Designing a small helical binder for TraM

The binding site on TraM, a relaxosome protein from Escherichia coli, poses a problem of mixed chemistry. Its helices display leucine, isoleucine, valine and tyrosine beside small alanine and glycine residues, with serines and both kinds of charge close by. A binder has to cover the greasy surface without stranding the polar groups away from water.

The target sequence is: MAKVQAYVSDEIVYKINKIVERRRAEGAKSTDVSFSSISTMLLELGLRVYEAQMERKESAFNQAEFNKVLLECAVKTQSTVAKILGIESLSPHVSGNPKFEYANMVEDIRDKVSSEMERFFPENDEE

The starting design is a 73-residue minibinder with three helices: SPLTPAERSYRLSQLATIISDNFAGSDDYSREEVEAAEQESKELMKQATPEERERAHALFIAEVEEELRRARQ

At each step, a script makes several replacements in the current lead, the best design so far. Replacements always refer to the binder. All structures and outcomes here are computed predictions, and none has been checked in the laboratory.

What does A16M/E38G/M45K do to the starting design? Binder Ala16 grazes target Leu90 and Tyr102, Glu38 rests on target Ala103 and forms a salt bridge with Arg110, and Met45 lies against target Glu101.

Result: The variant scores far below the start and has no reliable bound structure. Glycine removes a charge pair and may loosen the second helix, though any of the replacements could be responsible.

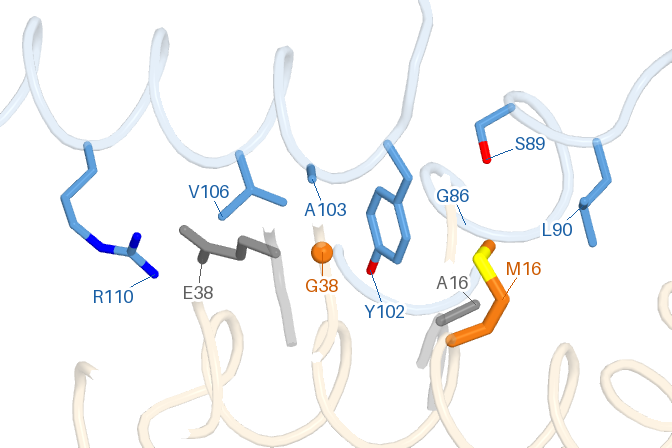
A16M and E38G near target Leu90, Tyr102 and Arg110, with old side chains in gray, new ones in orange and target residues in blue. The close-ups each come from a single predicted structure, whose polar contacts are dashed; the text goes by what most predictions agree on, which may be fewer bonds.

How does I19Y/H57Y/F60Q fare? Binder Ile19 touches target Tyr102, Ala103 and Val106. On the binder's third helix, His57 hydrogen-bonds to the backbone of target Ile87, and Phe60 covers target Gly86, Ile87 and Leu90.

Result: This step is predicted to impair binding, and the binder's placement is uncertain. Plausible costs include crowding by the tyrosines and the loss of a nonpolar ring at position 60.

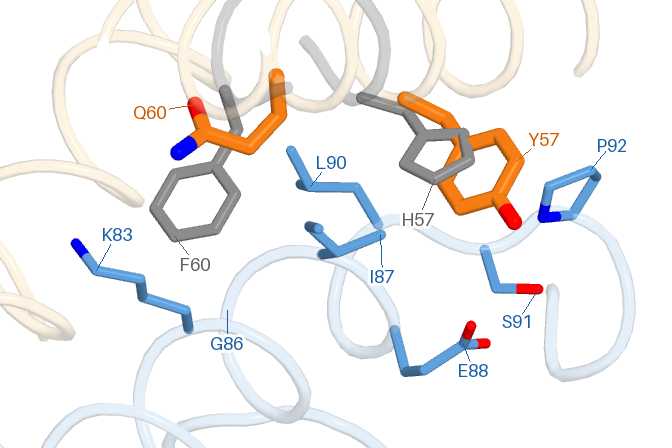
H57Y and F60Q beside target Gly86, Ile87, Leu90 and Ser91.

What happens with A16V/I19M/E54A? On the binder's first helix, Ala16 only just reaches target Leu90 and Tyr102, while Ile19 sits on target Tyr102, Ala103 and Val106. Binder Glu54 has no lasting contact.

Result: It scores above the start and becomes the current lead. Val16 nestles against target Gly86, Leu90 and Tyr102, Met19 keeps target Tyr102 and Ala103, and Ala54 stays out of contact. Binder Ser20 gains a hydrogen bond to the backbone of target Ala82. Valine may fill space that alanine leaves empty, although its effect is not isolated.

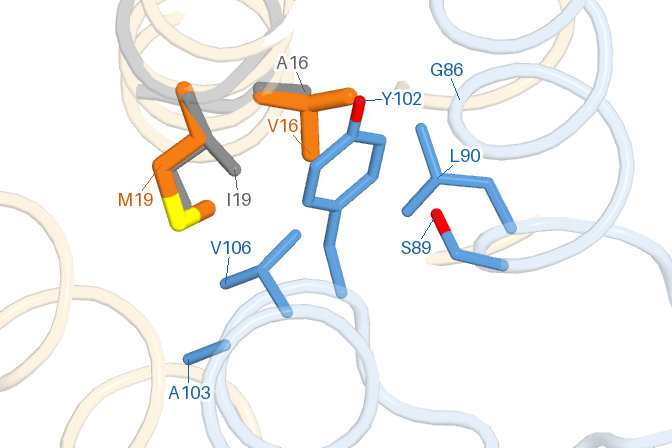
I19M and A16V against target Gly86, Leu90, Tyr102 and Ala103.

What is the effect of S20M/E38F/V64Q? Binder Ser20 makes that new backbone bond, Glu38 pairs with target Arg110, and Val64 leans on target Lys83.

Result: The design falls far below the current lead. Met20 touches target Ala82 and Lys83, Phe38 meets target Val106 and Glu107, and Gln64 hydrogen-bonds to target Lys83. These contacts apparently cannot repay the lost backbone bond and salt bridge. Binder Glu35 also ends up near the like charge of target Glu107.

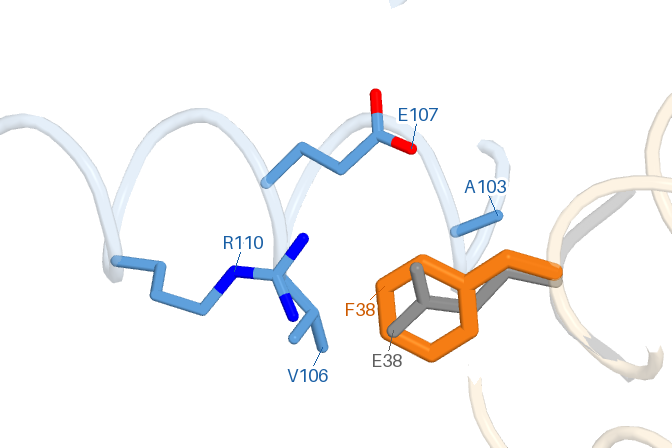
E38F among target Ala103, Val106, Glu107 and Arg110.

Where does E38A/A56L/H57F land? Binder Glu38 pairs with target Arg110, Ala56 touches target Leu90, and His57 bonds to the backbone of target Ile87.

Result: It is predicted to impair binding severely, and no dependable complex emerges. Alanine cannot form the salt bridge, nor phenylalanine the hydrogen bond, so lost polar pairing is a reasonable suspect.

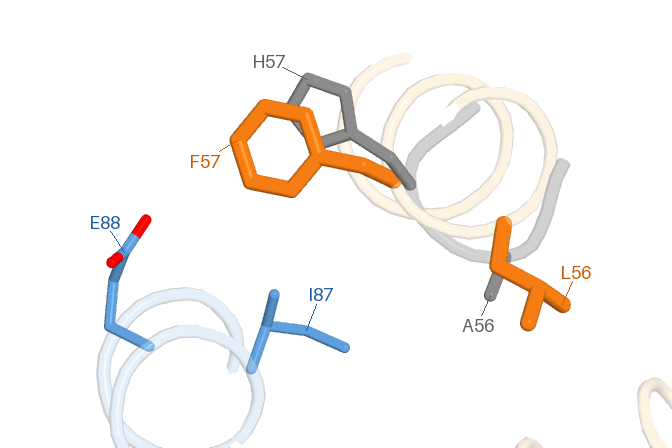
H57F and A56L with target Ile87 and Glu88, the old binder overlaid on the new pose.

What follows from F23L/R53Q/H57R? Binder Phe23 spreads across target Val81, Ala82, Leu85, Val106 and Ile109. Arg53 hydrogen-bonds to target Ser95, and His57 to the backbone of target Ile87.

Result: This combination scores above the current lead and replaces it. Arg57 keeps the Ile87 bond and adds one to target Ser91, while Gln53 still reaches Ser95. Leu23 retains a backbone hydrogen bond to target Gln78 and contact with Ala82, but covers less surface. Arginine's reach and extra hydrogen-bond donors may explain the gain, though the credit cannot be divided.

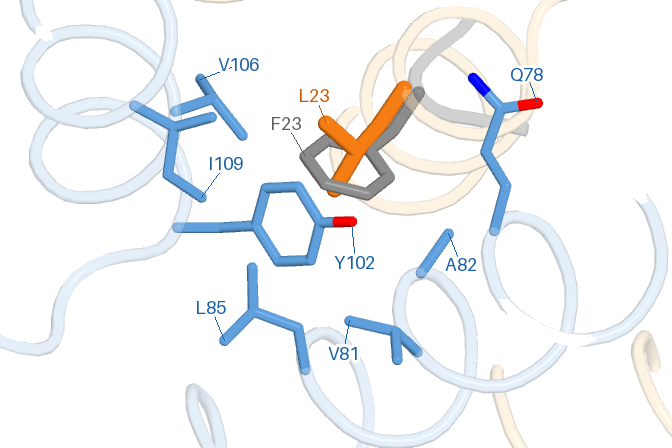
F23L amid target Gln78, Ala82, Leu85, Val106 and Ile109.

How does G25L/V64E/E67K compare? Binder Gly25, in a loop, brushes target Gln78. Val64 rests against target Lys83, with which Glu67 forms a salt bridge.

Result: It scores below the current lead. Leu25 reaches target Gln78, and binder Glu64 and Asp21 both pair with target Lys83, but Lys67 brings a positive charge beside that same lysine. Repulsion, along with packing lost at binder positions 16, 38 and 60, may outweigh the new pairs.

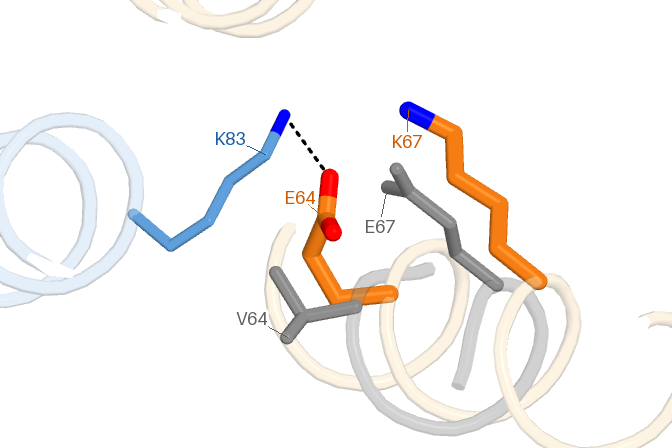
V64E and E67K around target Lys83.

What does V16A/Q47E/R57F change? Binder Val16 contacts target Gly86 and Tyr102, Gln47 has no regular partner, and Arg57 hydrogen-bonds to target Ile87 and Ser91.

Result: Predicted binding is greatly impaired, with no trustworthy placement. Since the starting design accommodates Ala16, suspicion falls more on Phe57, whose ring cannot supply arginine's hydrogen bonds.

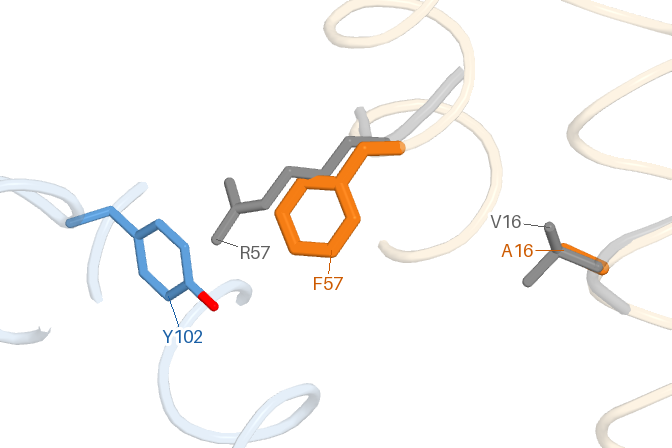
R57F and V16A with target Tyr102, the old binder overlaid on the new pose.

What comes of M19L/D21H/E38K? Binder Met19 lies on target Tyr102 and Ala103, and Asp21 has no persistent contact. Glu38 pairs with target Arg110 but also sits near the negative Glu107.

Result: The variant scores about level with the current lead and is not kept. Leu19 preserves methionine's contacts, and His21 stays free. Lys38 touches target Ala103 and Glu107, close to the like charge of Arg110. Binder Glu35 now pairs with that arginine, and binder Arg31 with target Glu127, which may cushion the charge reversal.

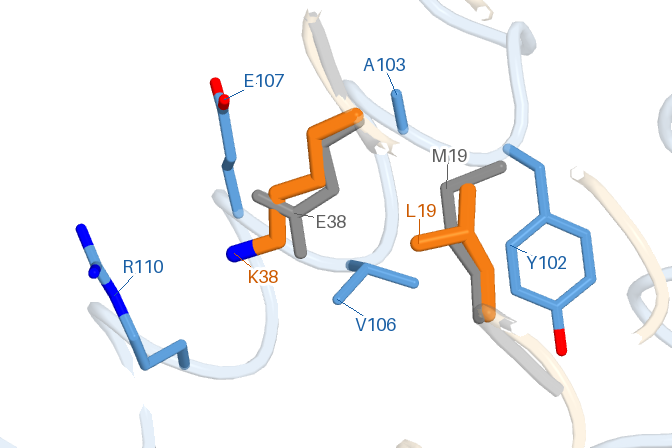
E38K and M19L near target Tyr102, Ala103, Glu107 and Arg110.

How does the design respond to A56V/R57Q/F60W? Binder Ala56 touches target Leu90, Arg57 bonds to target Ile87 and Ser91, and Phe60 lies over target Lys83, Gly86 and Ile87.

Result: It scores far below the current lead, and its bound geometry is unresolved. Glutamine may be too short to stand in for arginine, or the larger valine and tryptophan may hold the helices apart.

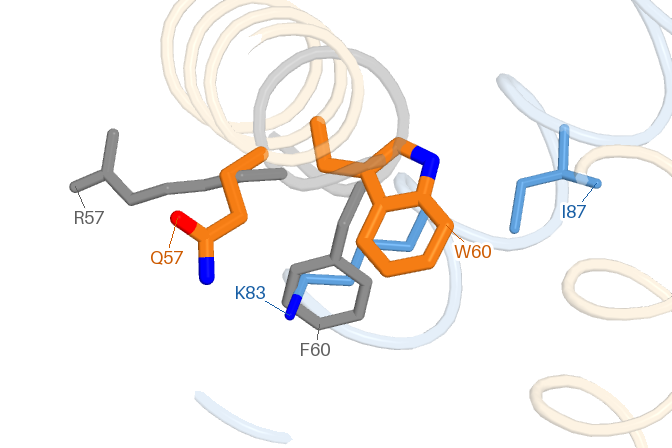
F60W and R57Q with target Lys83 and Ile87, the old binder overlaid on the new pose.

What about L23F/A24G/R31L? Binder Leu23 contacts target Gln78 and Ala82, Ala24 rests on target Ser79, and Arg31 has no stable partner on TraM.

Result: A large loss of binding is predicted, without a credible pose. Earlier leads carry Phe23, so the ring alone is an unconvincing explanation, and the contacts leave the cause open.

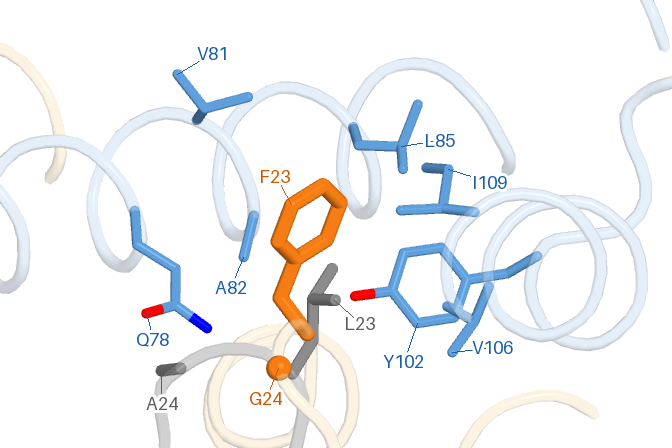
L23F and A24G beside target Gln78, Ala82, Leu85 and Ile109.

How does S20K/V34Q/F60T perform? Binder Ser20 bonds to the backbone of target Ala82, Val34 makes no consistent contact, and Phe60 covers target Lys83, Gly86 and Ile87.

Result: This step scores far below the current lead and gives no clear binding arrangement. Threonine probably covers too little of the surface under Phe60, and lysine may fit poorly in serine's small space.

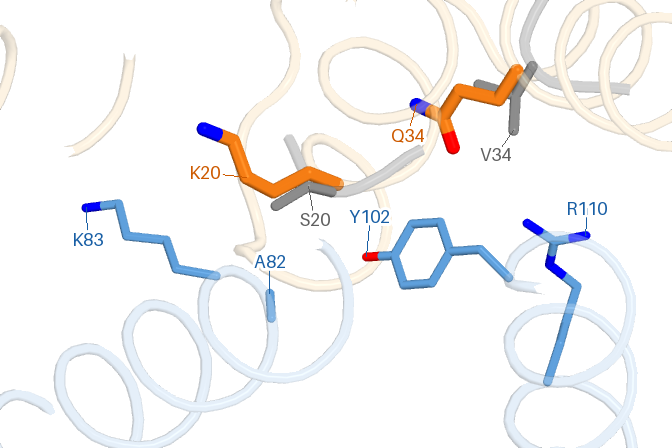
S20K and V34Q with target Ala82, Lys83, Tyr102 and Arg110.

What does L3M/A24G/A48V bring? Binder Leu3 and Ala48 lie in loops without sustained target contact, while Ala24 touches target Ser79.

Result: It is predicted to improve binding and is carried forward as the current lead. Met3 and Val48 remain off the interface, and Gly24 merely skims target Gln78, Ser79 and Ala82. Binder Gln53 now touches target Leu90 and hydrogen-bonds to its backbone, while binder positions 16, 38 and 56 lose some packing. The binder may be seated a little differently, but the contacts offer no clear explanation.

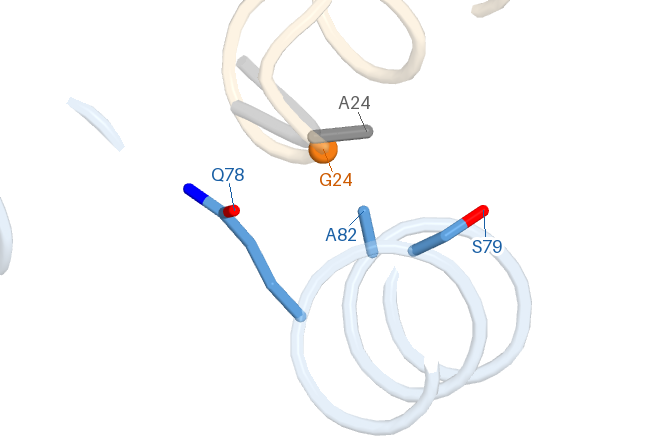
A24G next to target Gln78, Ser79 and Ala82.

Where does L23W/F60V/V64D leave the design? Binder Leu23 now touches target Ala82, Tyr102 and Ile109. Phe60 covers target Gly86 and Ile87 and, like Val64, meets target Lys83.

Result: It drops far below the current lead, with no well-defined complex. Tryptophan may be too bulky at position 23, while the other replacements strip nonpolar surface from the third helix.

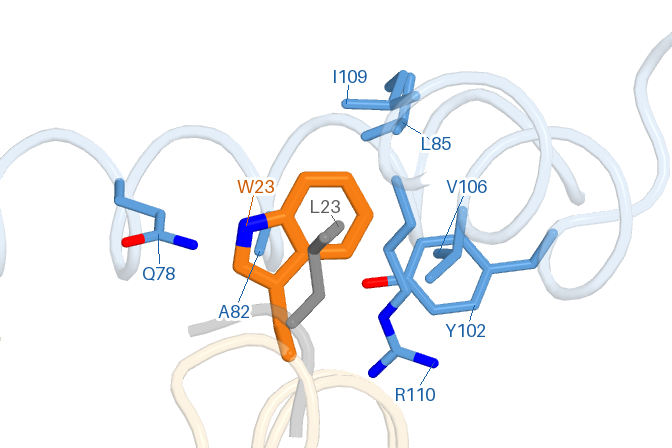
L23W among target Ala82, Leu85, Tyr102 and Ile109.

What happens under S20A/K42R/Q53K? Binder Ser20 bonds to the backbone of target Ala82, Lys42 pairs with target Glu107, and Gln53 bonds to target Leu90 and Ser95.

Result: Predicted binding is essentially unchanged, so the current lead stays. Arg42 keeps the salt bridge and adds hydrogen bonds to target Asn104 and the Ala103 backbone. Ala20 touches target Ala82 without a hydrogen bond, and Lys53 retains only target Ser95. The gains and losses may cancel.

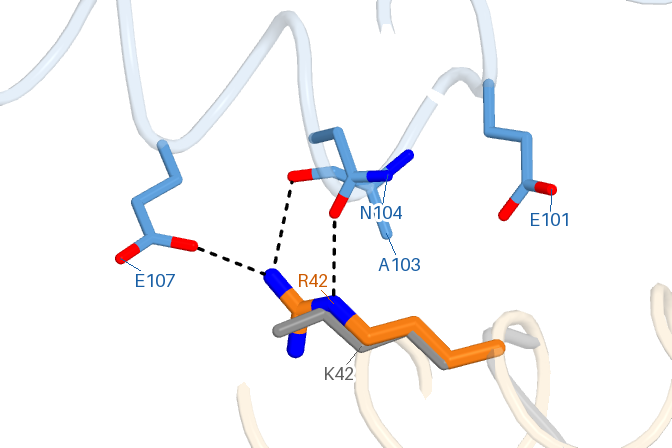
K42R near target Ala103, Asn104 and Glu107.

How does L12K/M19W/M45N turn out? Binder Leu12 lies against target Leu90, Met19 against target Tyr102 and Ala103, and Met45 against target Glu101.

Result: It is expected to impair binding sharply, and the pose is uncertain. Placing a charge beside target Leu90 could be costly, as could extra bulk at position 19 or a shorter, polar residue at 45.

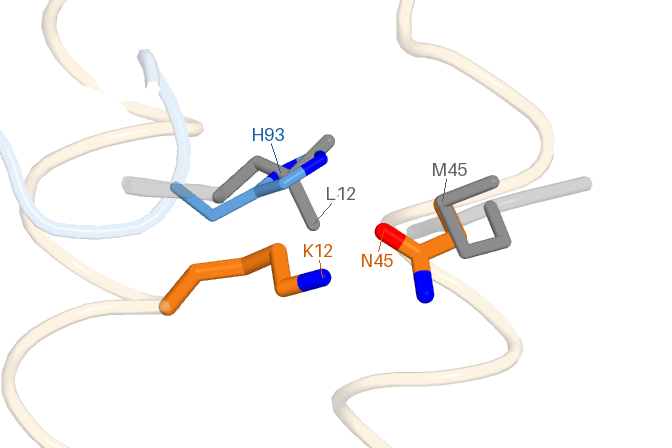
L12K and M45N with target His93, the old binder overlaid on the new pose.

What is the effect of S20A/E38H/R57F? Binder Ser20 bonds to target Ala82, Glu38 pairs with target Arg110, and Arg57 bonds to target Ile87 and Ser91.

Result: The variant scores far below the current lead. Ala20 makes only glancing contact, His38 touches target Val106, and Phe57 lies across target Ile87, Leu90, Ser91 and Pro92 without hydrogen bonds. Binder Glu35 again picks up target Arg110. Because S20A and the loss of Glu38 each appear in a neutral step, Phe57 is the likeliest cause, although His38 may contribute.

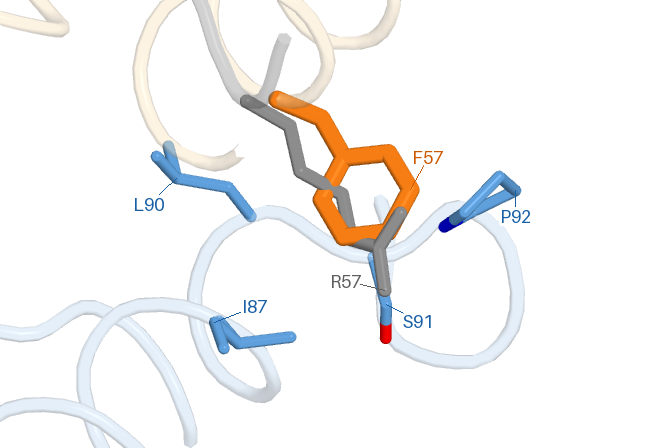
R57F against target Ile87, Leu90, Ser91 and Pro92.

The best design overall combines A16V/I19M/E54A, F23L/R53Q/H57R and L3M/A24G/A48V. It scores far above the start, and its interface is predicted with moderate confidence.

Its sequence is: SPMTPAERSYRLSQLVTIMSDNLGGSDDYSREEVEAAEQESKELMKQVTPEEQARARALFIAEVEEELRRARQ

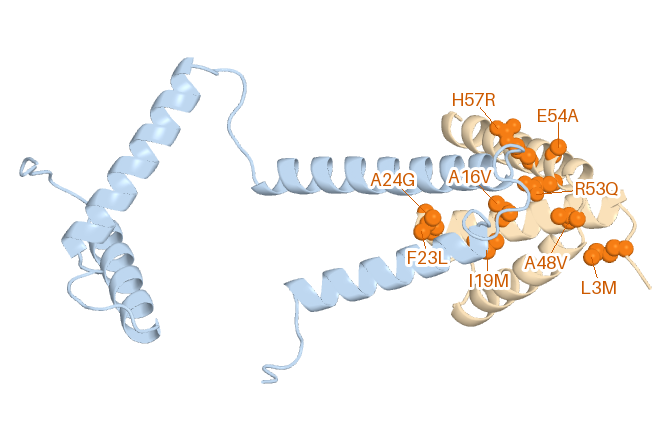
The final complex, with TraM in pale blue, the binder in pale orange and side chains that differ from the start as orange spheres.

Because the replacements come in groups, the preferences of single positions are inferences. On the binder's first helix, the predictions favor medium-sized nonpolar side chains: Leu12, Val16, methionine or leucine at 19, and Leu23, which together cover target Ala82, Leu90, Tyr102, Ala103 and Ile109. Position 20, beside target Ala82, suits a small residue such as serine or alanine. On the second helix, Met45 rests on target Glu101, and lysine or arginine at 42 pairs with target Glu107. Glu38 pairs with target Arg110, though lysine, another long charged residue, is tolerated in one combination.

On the third helix, the predictions favor hydrogen-bond donors at 53 and 57, with arginine at 57 reaching both target Ser91 and the Ile87 backbone. They also favor Phe60 over target Gly86 and Ile87, alongside Ile61, with Val64 and Glu67 meeting target Lys83. The changes to avoid are those seen only in lower-scoring designs, chiefly phenylalanine, tyrosine or glutamine at 57, replacements of Phe60, long side chains at 20, tryptophan at 19 or 23, tiny or aromatic residues at 38, and a positive charge at 67.